Interviewer: What surface of the target does the binder cover?

Designer: A mostly helical face of an Hpt domain-containing protein from Aeromonas, where leucines and tyrosines lie among charged and polar side chains. Every structure and binding effect here comes from computation rather than measurement.

Interviewer: The target sequence is: MSIHNKIMDIASTRDVFTSHPLPLLNKAFVIETLGGDERLIKTLLSQYLISTPAYEQALRTAIECEDWEAIASAAHSLRNSLLYFGSRYLEEKIIDLECAALHVAMIRNSAQPIDERAGVYVSLFSGAIMKLISALNIEIEQWLALIKNGREIFQ

The starting minibinder is: VEDRFEEIFEELRRRDPSPEFQIALALIRFLIREVRENDADDEVLEAVLRLMKILLAAGPRLSSPEERRRFYRYVVRVFGDFMRLVRRRRR

Predicted structure:
Amino acid sequence: MSIHNKIMDIASTRDVFTSHPLPLLNKAFVIETLGGDERLIKTLLSQYLISTPAYEQALRTAIECEDWEAIASAAHSLRNSLLYFGSRYLEEKIIDLECAALHVAMIRNSAQPIDERAGVYVSLFSGAIMKLISALNIEIEQWLALIKNGREIFQ
Amino acid sequence: VEDRFEEIFEELRRRDPSPEFQIALALIRFLIREVRENDADDEVLEAVLRLMKILLAAGPRLSSPEERRRFYRYVVRVFGDFMRLVRRRRR
């Protein structure tokens, strides 16, 4: 499978970068996982919001350095930080990023000429993933605020 | 007694830097604190923490990322179910 083909698909398909399913946060999944315990849910949301800036910065730094292995590693960490939220769409997109970055790294290590369009693709896709993470973080912050204000949101 | 739990948590924190383990550890730490605040015996709390240390250490033996993710989610769910039972007894 060619990264060139994915670059061509992205250039012709705006919807991948401008829309996503809503909501990204699967509240029912989180509630089921934590047994409906509101204090555990608060702890999960808070701990995630404390830890995610470091994973986002790692991805940002890897992109700036054009370090494809570091991009894949950062994507892997971001995906794992999300495992408790049931965000299937976002997890699948992060897996795609990780795979694309590893593919570019493998081409670079093979002593073959690197197609610079493959790097552009990975960089654009990384930016789209960061926008999705920002959207999820907003949903999490909103839910955390509702829980802290004592509103019933488990209906 | 407090320093015993913190020693165990510090050991666990160093063992696995992965985000899924650190999140699960934070949730378990919160559960232990909640059980202590509801007058549970410190010996019971210590035994539960030792059991959870064993359960969390089993994660590295799982060969697939999906099995690892399911395992840590299951561990946290078990503790959530336990805390629900503890809180129902307050009435």

Each trial is compared with the parent sequence, the best design so far. What does p.Pro19Tyr do in the binder's second helix?

Designer: Predicted binding is reduced. Neither the start nor this variant has a reliable placement on the target, so contacts cannot explain the cost of the larger aromatic side chain.

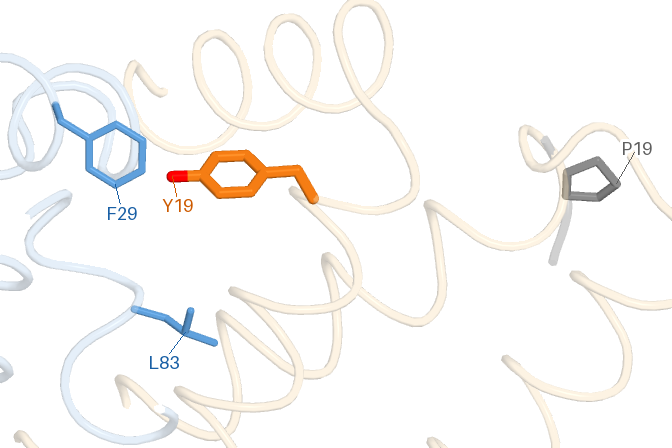
The p.Pro19Tyr site near target Phe29 and Leu83, with the old binder laid onto the new pose, the old side chain gray, the new orange and target residues blue. Each close-up shows one of several predicted models, with close polar atoms joined by dashes; only those that persist from model to model count as bonds in the text.

Interviewer: What about p.Pro19Ala and p.Glu34Asp in the second helix, with p.Arg84Lys and p.Arg90Gly in the fourth?

Designer: That variant is a poorer predicted binder. Its placement remains uncertain, and no single substitution can be blamed.

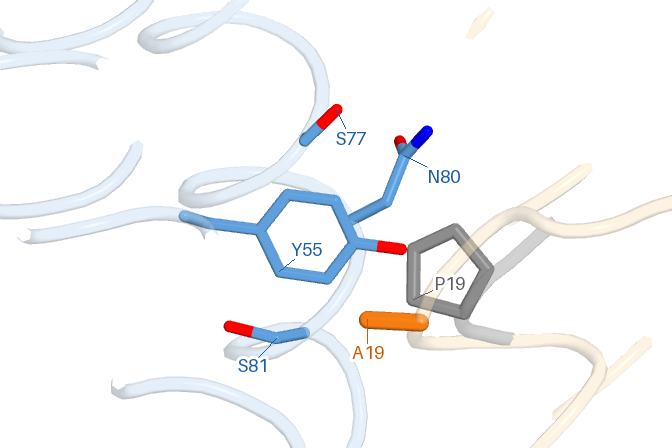
The p.Pro19Ala site with target Tyr55, Ser77, Asn80 and Ser81.

Interviewer: And p.Pro19Ala alone?

Designer: It is predicted to be deleterious, again without dependable contacts. Both a larger and a smaller replacement fare worse, which suggests that proline's rigid ring suits this position.

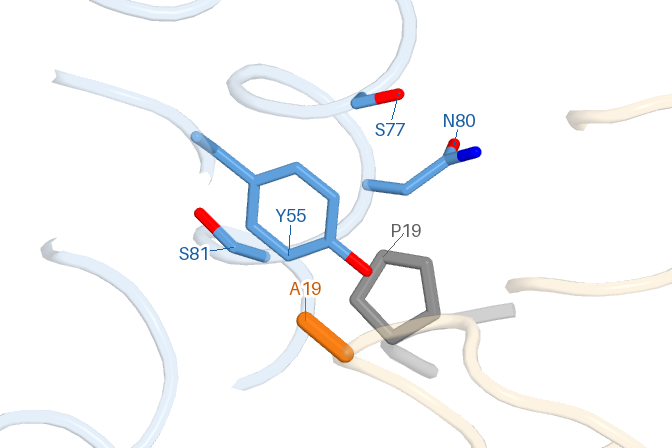
The lone p.Pro19Ala substitution with target Tyr55, Ser77, Asn80 and Ser81.

Interviewer: How does p.Arg87Gln fare in the fourth helix?

Designer: Predicted binding is essentially unchanged. It removes a positive charge, but with neither version convincingly docked, this says little about the position. The start remains the parent sequence.

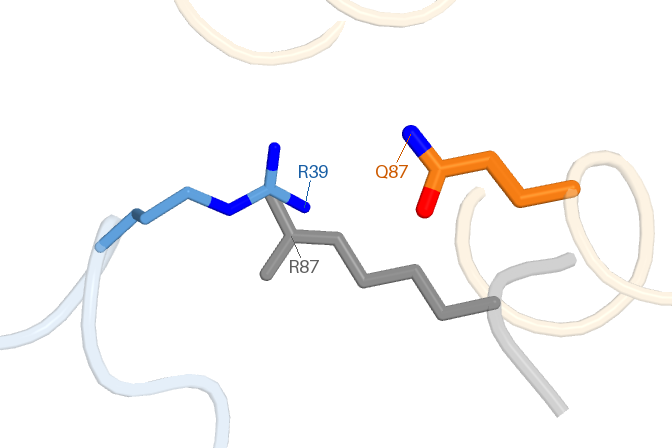
The p.Arg87Gln site near target Arg39, with the old binder laid onto the new pose.

Interviewer: What happens with p.Ala24Leu in the second helix?

Designer: This is expected to be a stronger binder, and it becomes the parent sequence. A credible pose appears, with the binder's Leu24 just grazing target Tyr84. So light a touch hardly explains the gain, though the larger hydrophobic side chain may also help settle the helix.

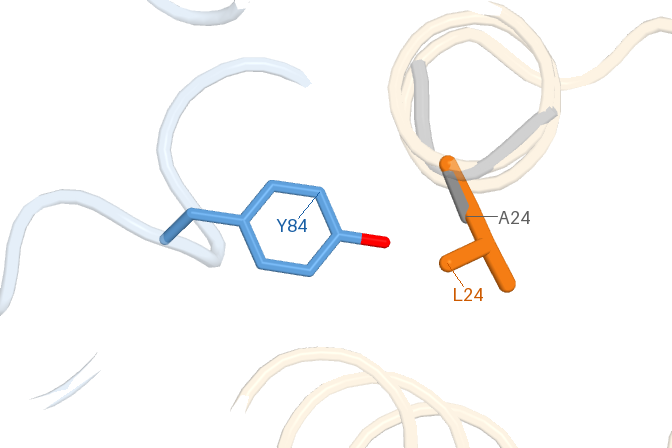
The p.Ala24Leu site with target Tyr84.

Interviewer: What of p.Glu20Asp, a turn earlier in that helix?

Designer: Predicted binding is reduced. In the parent sequence, Glu20 rests against target Asn80, Leu83 and Tyr84 and hydrogen-bonds with Tyr84 through a backbone contact. With aspartate, the pose becomes uncertain. The charge is preserved, so the missing methylene probably matters for reach or packing.

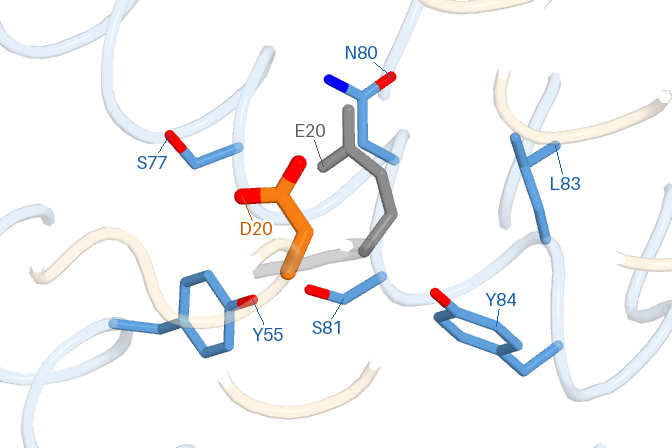
The p.Glu20Asp site with target Tyr55, Ser77, Asn80, Ser81, Leu83 and Tyr84.

Interviewer: And p.Tyr72Phe in the fourth helix?

Designer: The result is a much poorer predicted binder. The binder's Tyr72 only brushes target Leu83 and Tyr84, yet removing its hydroxyl leaves no reliable pose. Those faint contacts do not account for so large a loss.

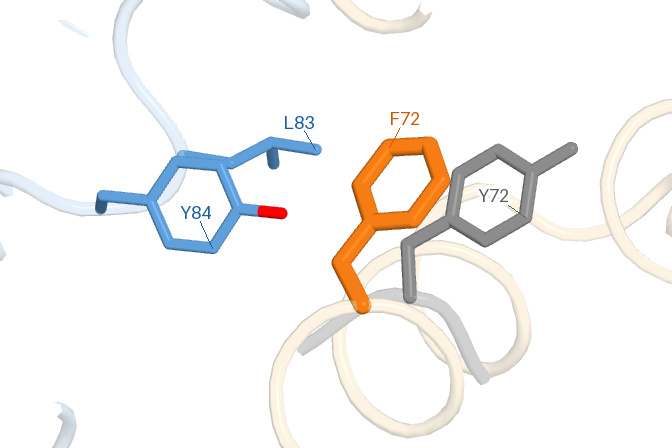
The p.Tyr72Phe site with target Leu83 and Tyr84.

Interviewer: Suppose p.Glu34Leu, p.Glu66Ala, p.Met83Leu and p.Arg87Gln come together.

Designer: Predicted binding is greatly reduced. In the parent sequence, Glu34 forms a salt bridge with target Arg39, Glu66 with target Arg79, and Arg87 with target Asp37, despite also lying near the like-charged Arg39. The binder's Met83 leans on target Leu40. The variant has no dependable placement, plausibly because those charge pairs are gone, but the individual effects cannot be separated.

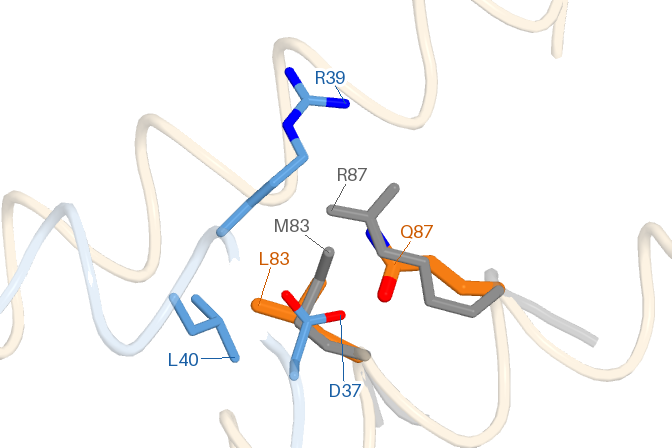
The p.Arg87Gln and p.Met83Leu sites with target Asp37, Arg39 and Leu40, the variant laid onto the earlier design's pose.

Interviewer: What does p.Val76Ala do in the fourth helix?

Designer: It is expected to be a weaker binder. The binder's Val76 sits against target Thr33 and Tyr84, while the alanine variant cannot be placed with confidence. In this parent sequence, valine's extra methyl groups may supply useful packing.

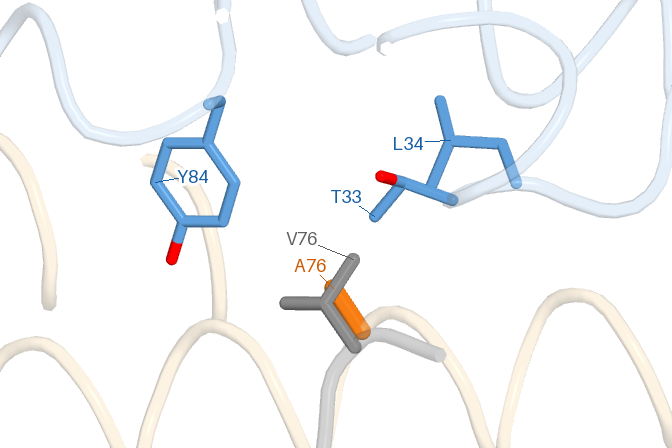
The p.Val76Ala site with target Thr33, Leu34 and Tyr84.

Interviewer: How about p.Glu20Lys, p.Phe30Met, p.Arg84Glu and p.Arg87His together?

Designer: The combination is predicted to be strongly deleterious, and the pose becomes unreliable. It reverses the charge at binder position 20, beside target Asn80, Leu83 and Tyr84. It also replaces Phe30, which lies on target Arg39 and Leu40, Arg84, which meets target Gly35, and Arg87, the partner of target Asp37. Any of these could contribute.

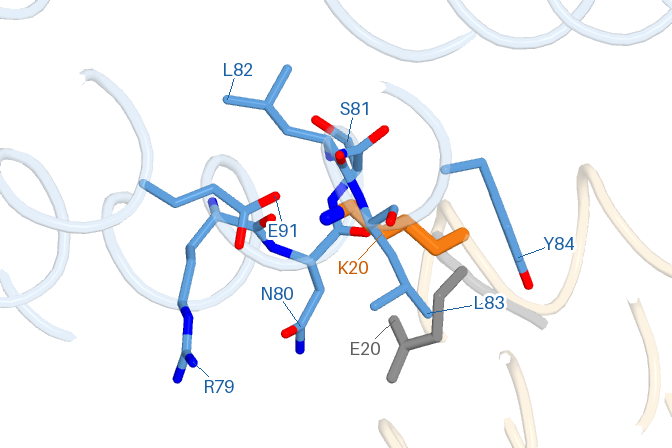
The p.Glu20Lys site with target Arg79, Asn80, Ser81, Leu82, Leu83, Tyr84 and Glu91, the variant laid onto the earlier design's pose.

Interviewer: And p.Glu20Leu by itself?

Designer: Predicted binding is sharply reduced, with no trustworthy pose replacing glutamate's contacts at target Asn80, Leu83 and Tyr84. Leucine offers bulk without charge, and aspartate offers charge with less reach. Since both lose ground, the site seems to favor glutamate's length and acidic tip together.

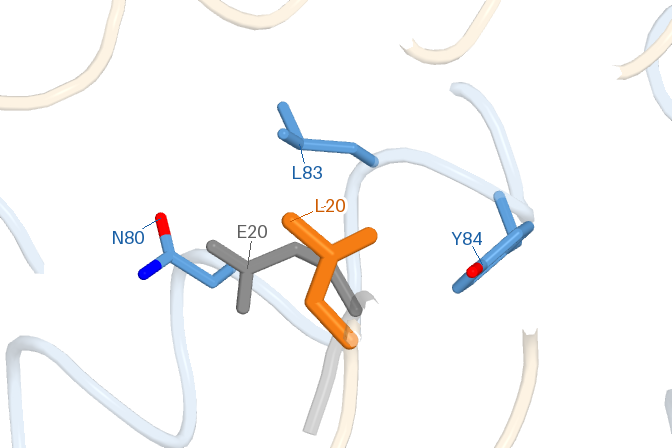
The p.Glu20Leu site with target Asn80, Leu83 and Tyr84.

Interviewer: What comes of combining p.Phe30Leu, p.Asn38Ala, p.Pro65Asp and p.Val76Ala?

Designer: This is a better predicted binder, and all four substitutions enter the parent sequence. In the binder's fourth helix, Asp65 forms a salt bridge with target Arg79, where proline had no consistent contact. Ala76 keeps target Tyr84 but gives up Thr33. In the second helix, Leu30 covers target Arg39 and Leu40 as phenylalanine did, and position 38 has no lasting contact either way.

Elsewhere, binder Leu27 gains packing against target Leu40, while binder Glu20 stops packing against Tyr84 and binder Arg77 loses its salt bridge to Glu32. The new charge pair may help, but it is not isolated. Since p.Val76Ala alone is predicted to be deleterious, its cost is apparently outweighed or depends on context.

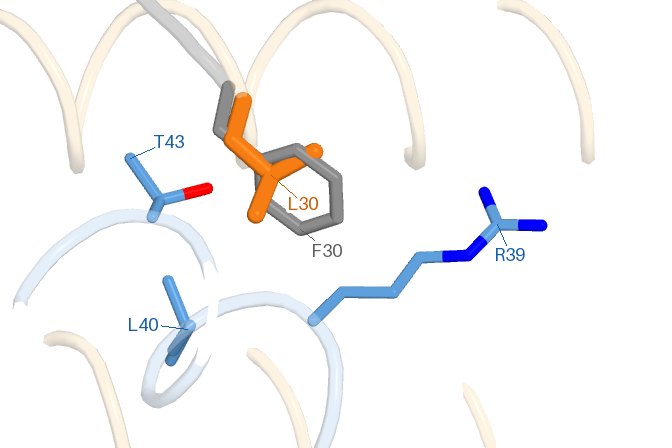
The p.Phe30Leu site with target Arg39, Leu40 and Thr43.

Interviewer: What about p.Ala26Ile, p.Glu34Phe, p.Glu37Trp and p.Asp65Pro?

Designer: That variant is expected to be a far weaker binder, and it lacks a convincing pose. Before the change, binder Ala26 fits against target Gln47, binder Glu34 packs and pairs with target Arg39, binder Glu37 skims that arginine, and binder Asp65 pairs with target Arg79. Crowding and the loss of acids facing arginines are both plausible causes.

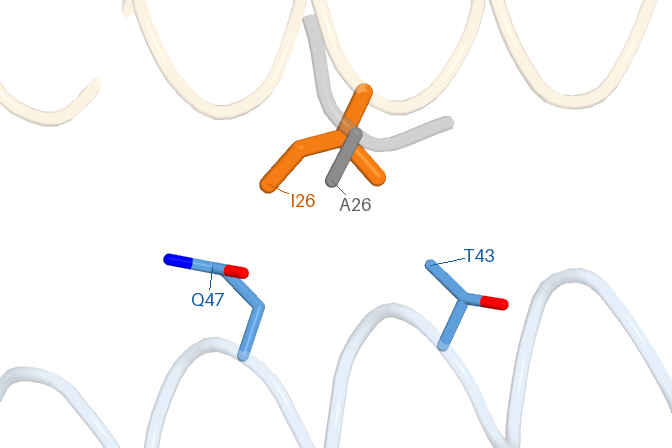
The p.Ala26Ile site with target Thr43 and Gln47, the variant laid onto the earlier design's pose.

Interviewer: How does p.Met83Trp fare in the fourth helix?

Designer: It is a poorer predicted binder. Tryptophan retains methionine's packing against target Asp37 and Leu40 and adds a hydrogen bond to Asp37, but binder Ile23 loses its packing against target Gln47. The rigid ring may shift the binder enough to cost more than the new bond provides.

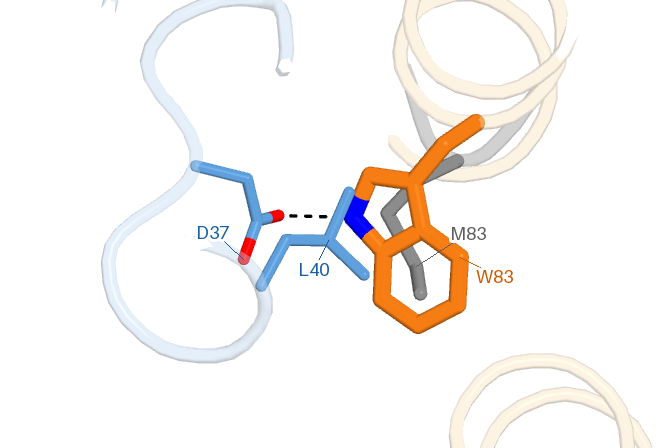
The p.Met83Trp site with target Asp37 and Leu40.

Interviewer: And p.Gly80Ala, one turn earlier?

Designer: Predicted binding is improved, and this becomes the parent sequence. The binder's Gly80 lies loosely beside target Thr33, Leu34, Gly35 and Leu40, whereas alanine packs against Leu34. Its methyl probably fills a small gap, and alanine generally stabilizes helices better than glycine.

Other contacts shift too. Binder Arg69 gains a hydrogen bond to the backbone of target Arg79, and binder Tyr72 settles onto target Leu83. Binder Arg73 loses its hydrogen bond to that leucine's backbone, while binder Ala76 and Met83 stop packing against target Tyr84 and Asp37, respectively.

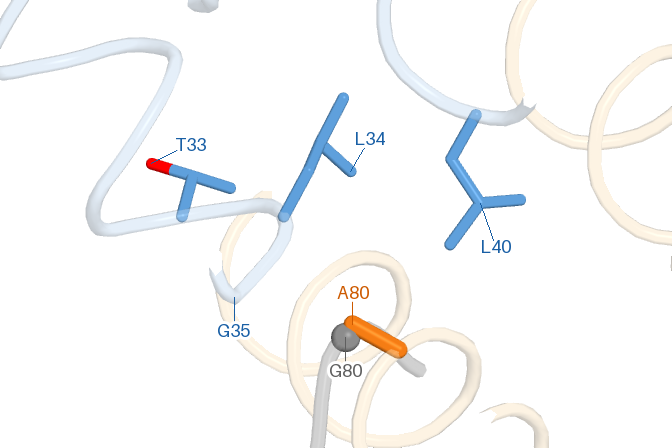
The p.Gly80Ala site with target Thr33, Leu34, Gly35 and Leu40.

Interviewer: What does p.Tyr72Phe do in this parent sequence?

Designer: It is predicted to be strongly deleterious here too. Tyrosine now packs against target Leu83, and the phenylalanine variant has no reliable placement. Large losses in both backgrounds suggest that the hydroxyl matters, though no hydrogen bond to the target explains why.

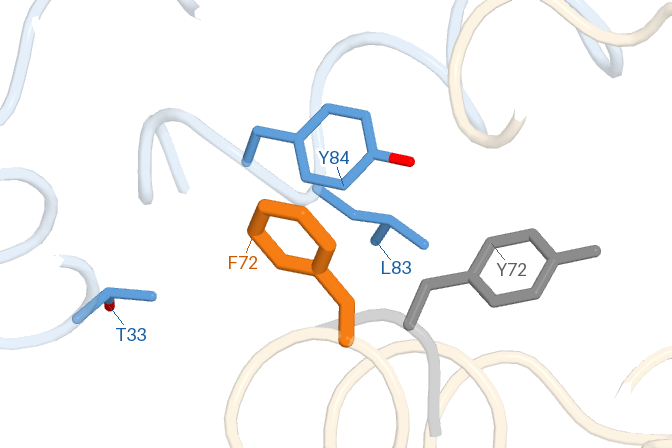
The p.Tyr72Phe site with target Thr33, Leu83 and Tyr84.

Interviewer: Which design comes out best overall?

Designer: The one carrying p.Ala24Leu, p.Phe30Leu, p.Asn38Ala, p.Pro65Asp, p.Val76Ala and p.Gly80Ala. It is a far better predicted binder than the start, with a confidently modelled interface.

Its sequence is: VEDRFEEIFEELRRRDPSPEFQILLALIRLLIREVREADADDEVLEAVLRLMKILLAAGPRLSSDEERRRFYRYVARVFADFMRLVRRRRR

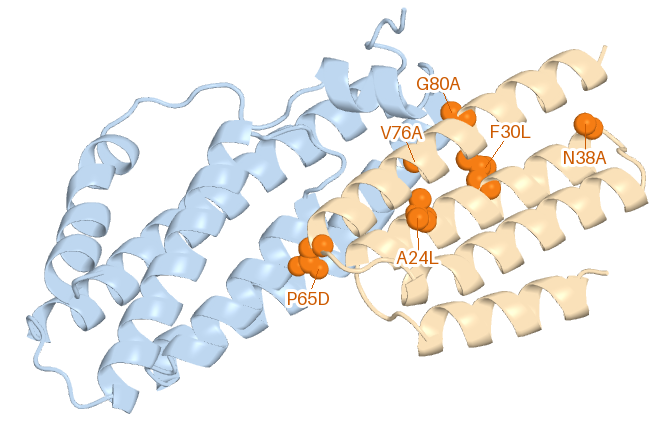
The whole final complex, with the target pale blue, the binder pale orange and side chains that differ from the start as orange spheres.

Interviewer: What, then, does this target want from a binder?

Designer: The predictions favor two helices with close packing and complementary charges. On the binder's second helix, Pro19 meets target Ser51, Tyr55 and Ser81, and a full-length glutamate at position 20 lies by target Asn80 and Leu83. The aliphatic Ile23, Leu24, Leu27 and Leu30 cover the stretch from target Tyr84 across Leu44 to Leu40. On the fourth helix, the predictions favor tyrosine at position 72 against target Leu83, alanine at 80 against target Leu34, and flexible methionine at 83 against target Leu40.

Around that packing, binder Glu34 and Glu66 pair with target Arg39 and Arg79, and binder Asp65 now hydrogen-bonds to target His76. The binder's Arg69, Arg73 and Arg87 pair with target Glu91, Glu32 and Asp37, respectively. The individual worth of these polar contacts remains uncertain.

The predictions argue against replacing the binder's Pro19, shortening or neutralizing Glu20, removing the Tyr72 hydroxyl, putting tryptophan at position 83, or stripping several charge pairs at once.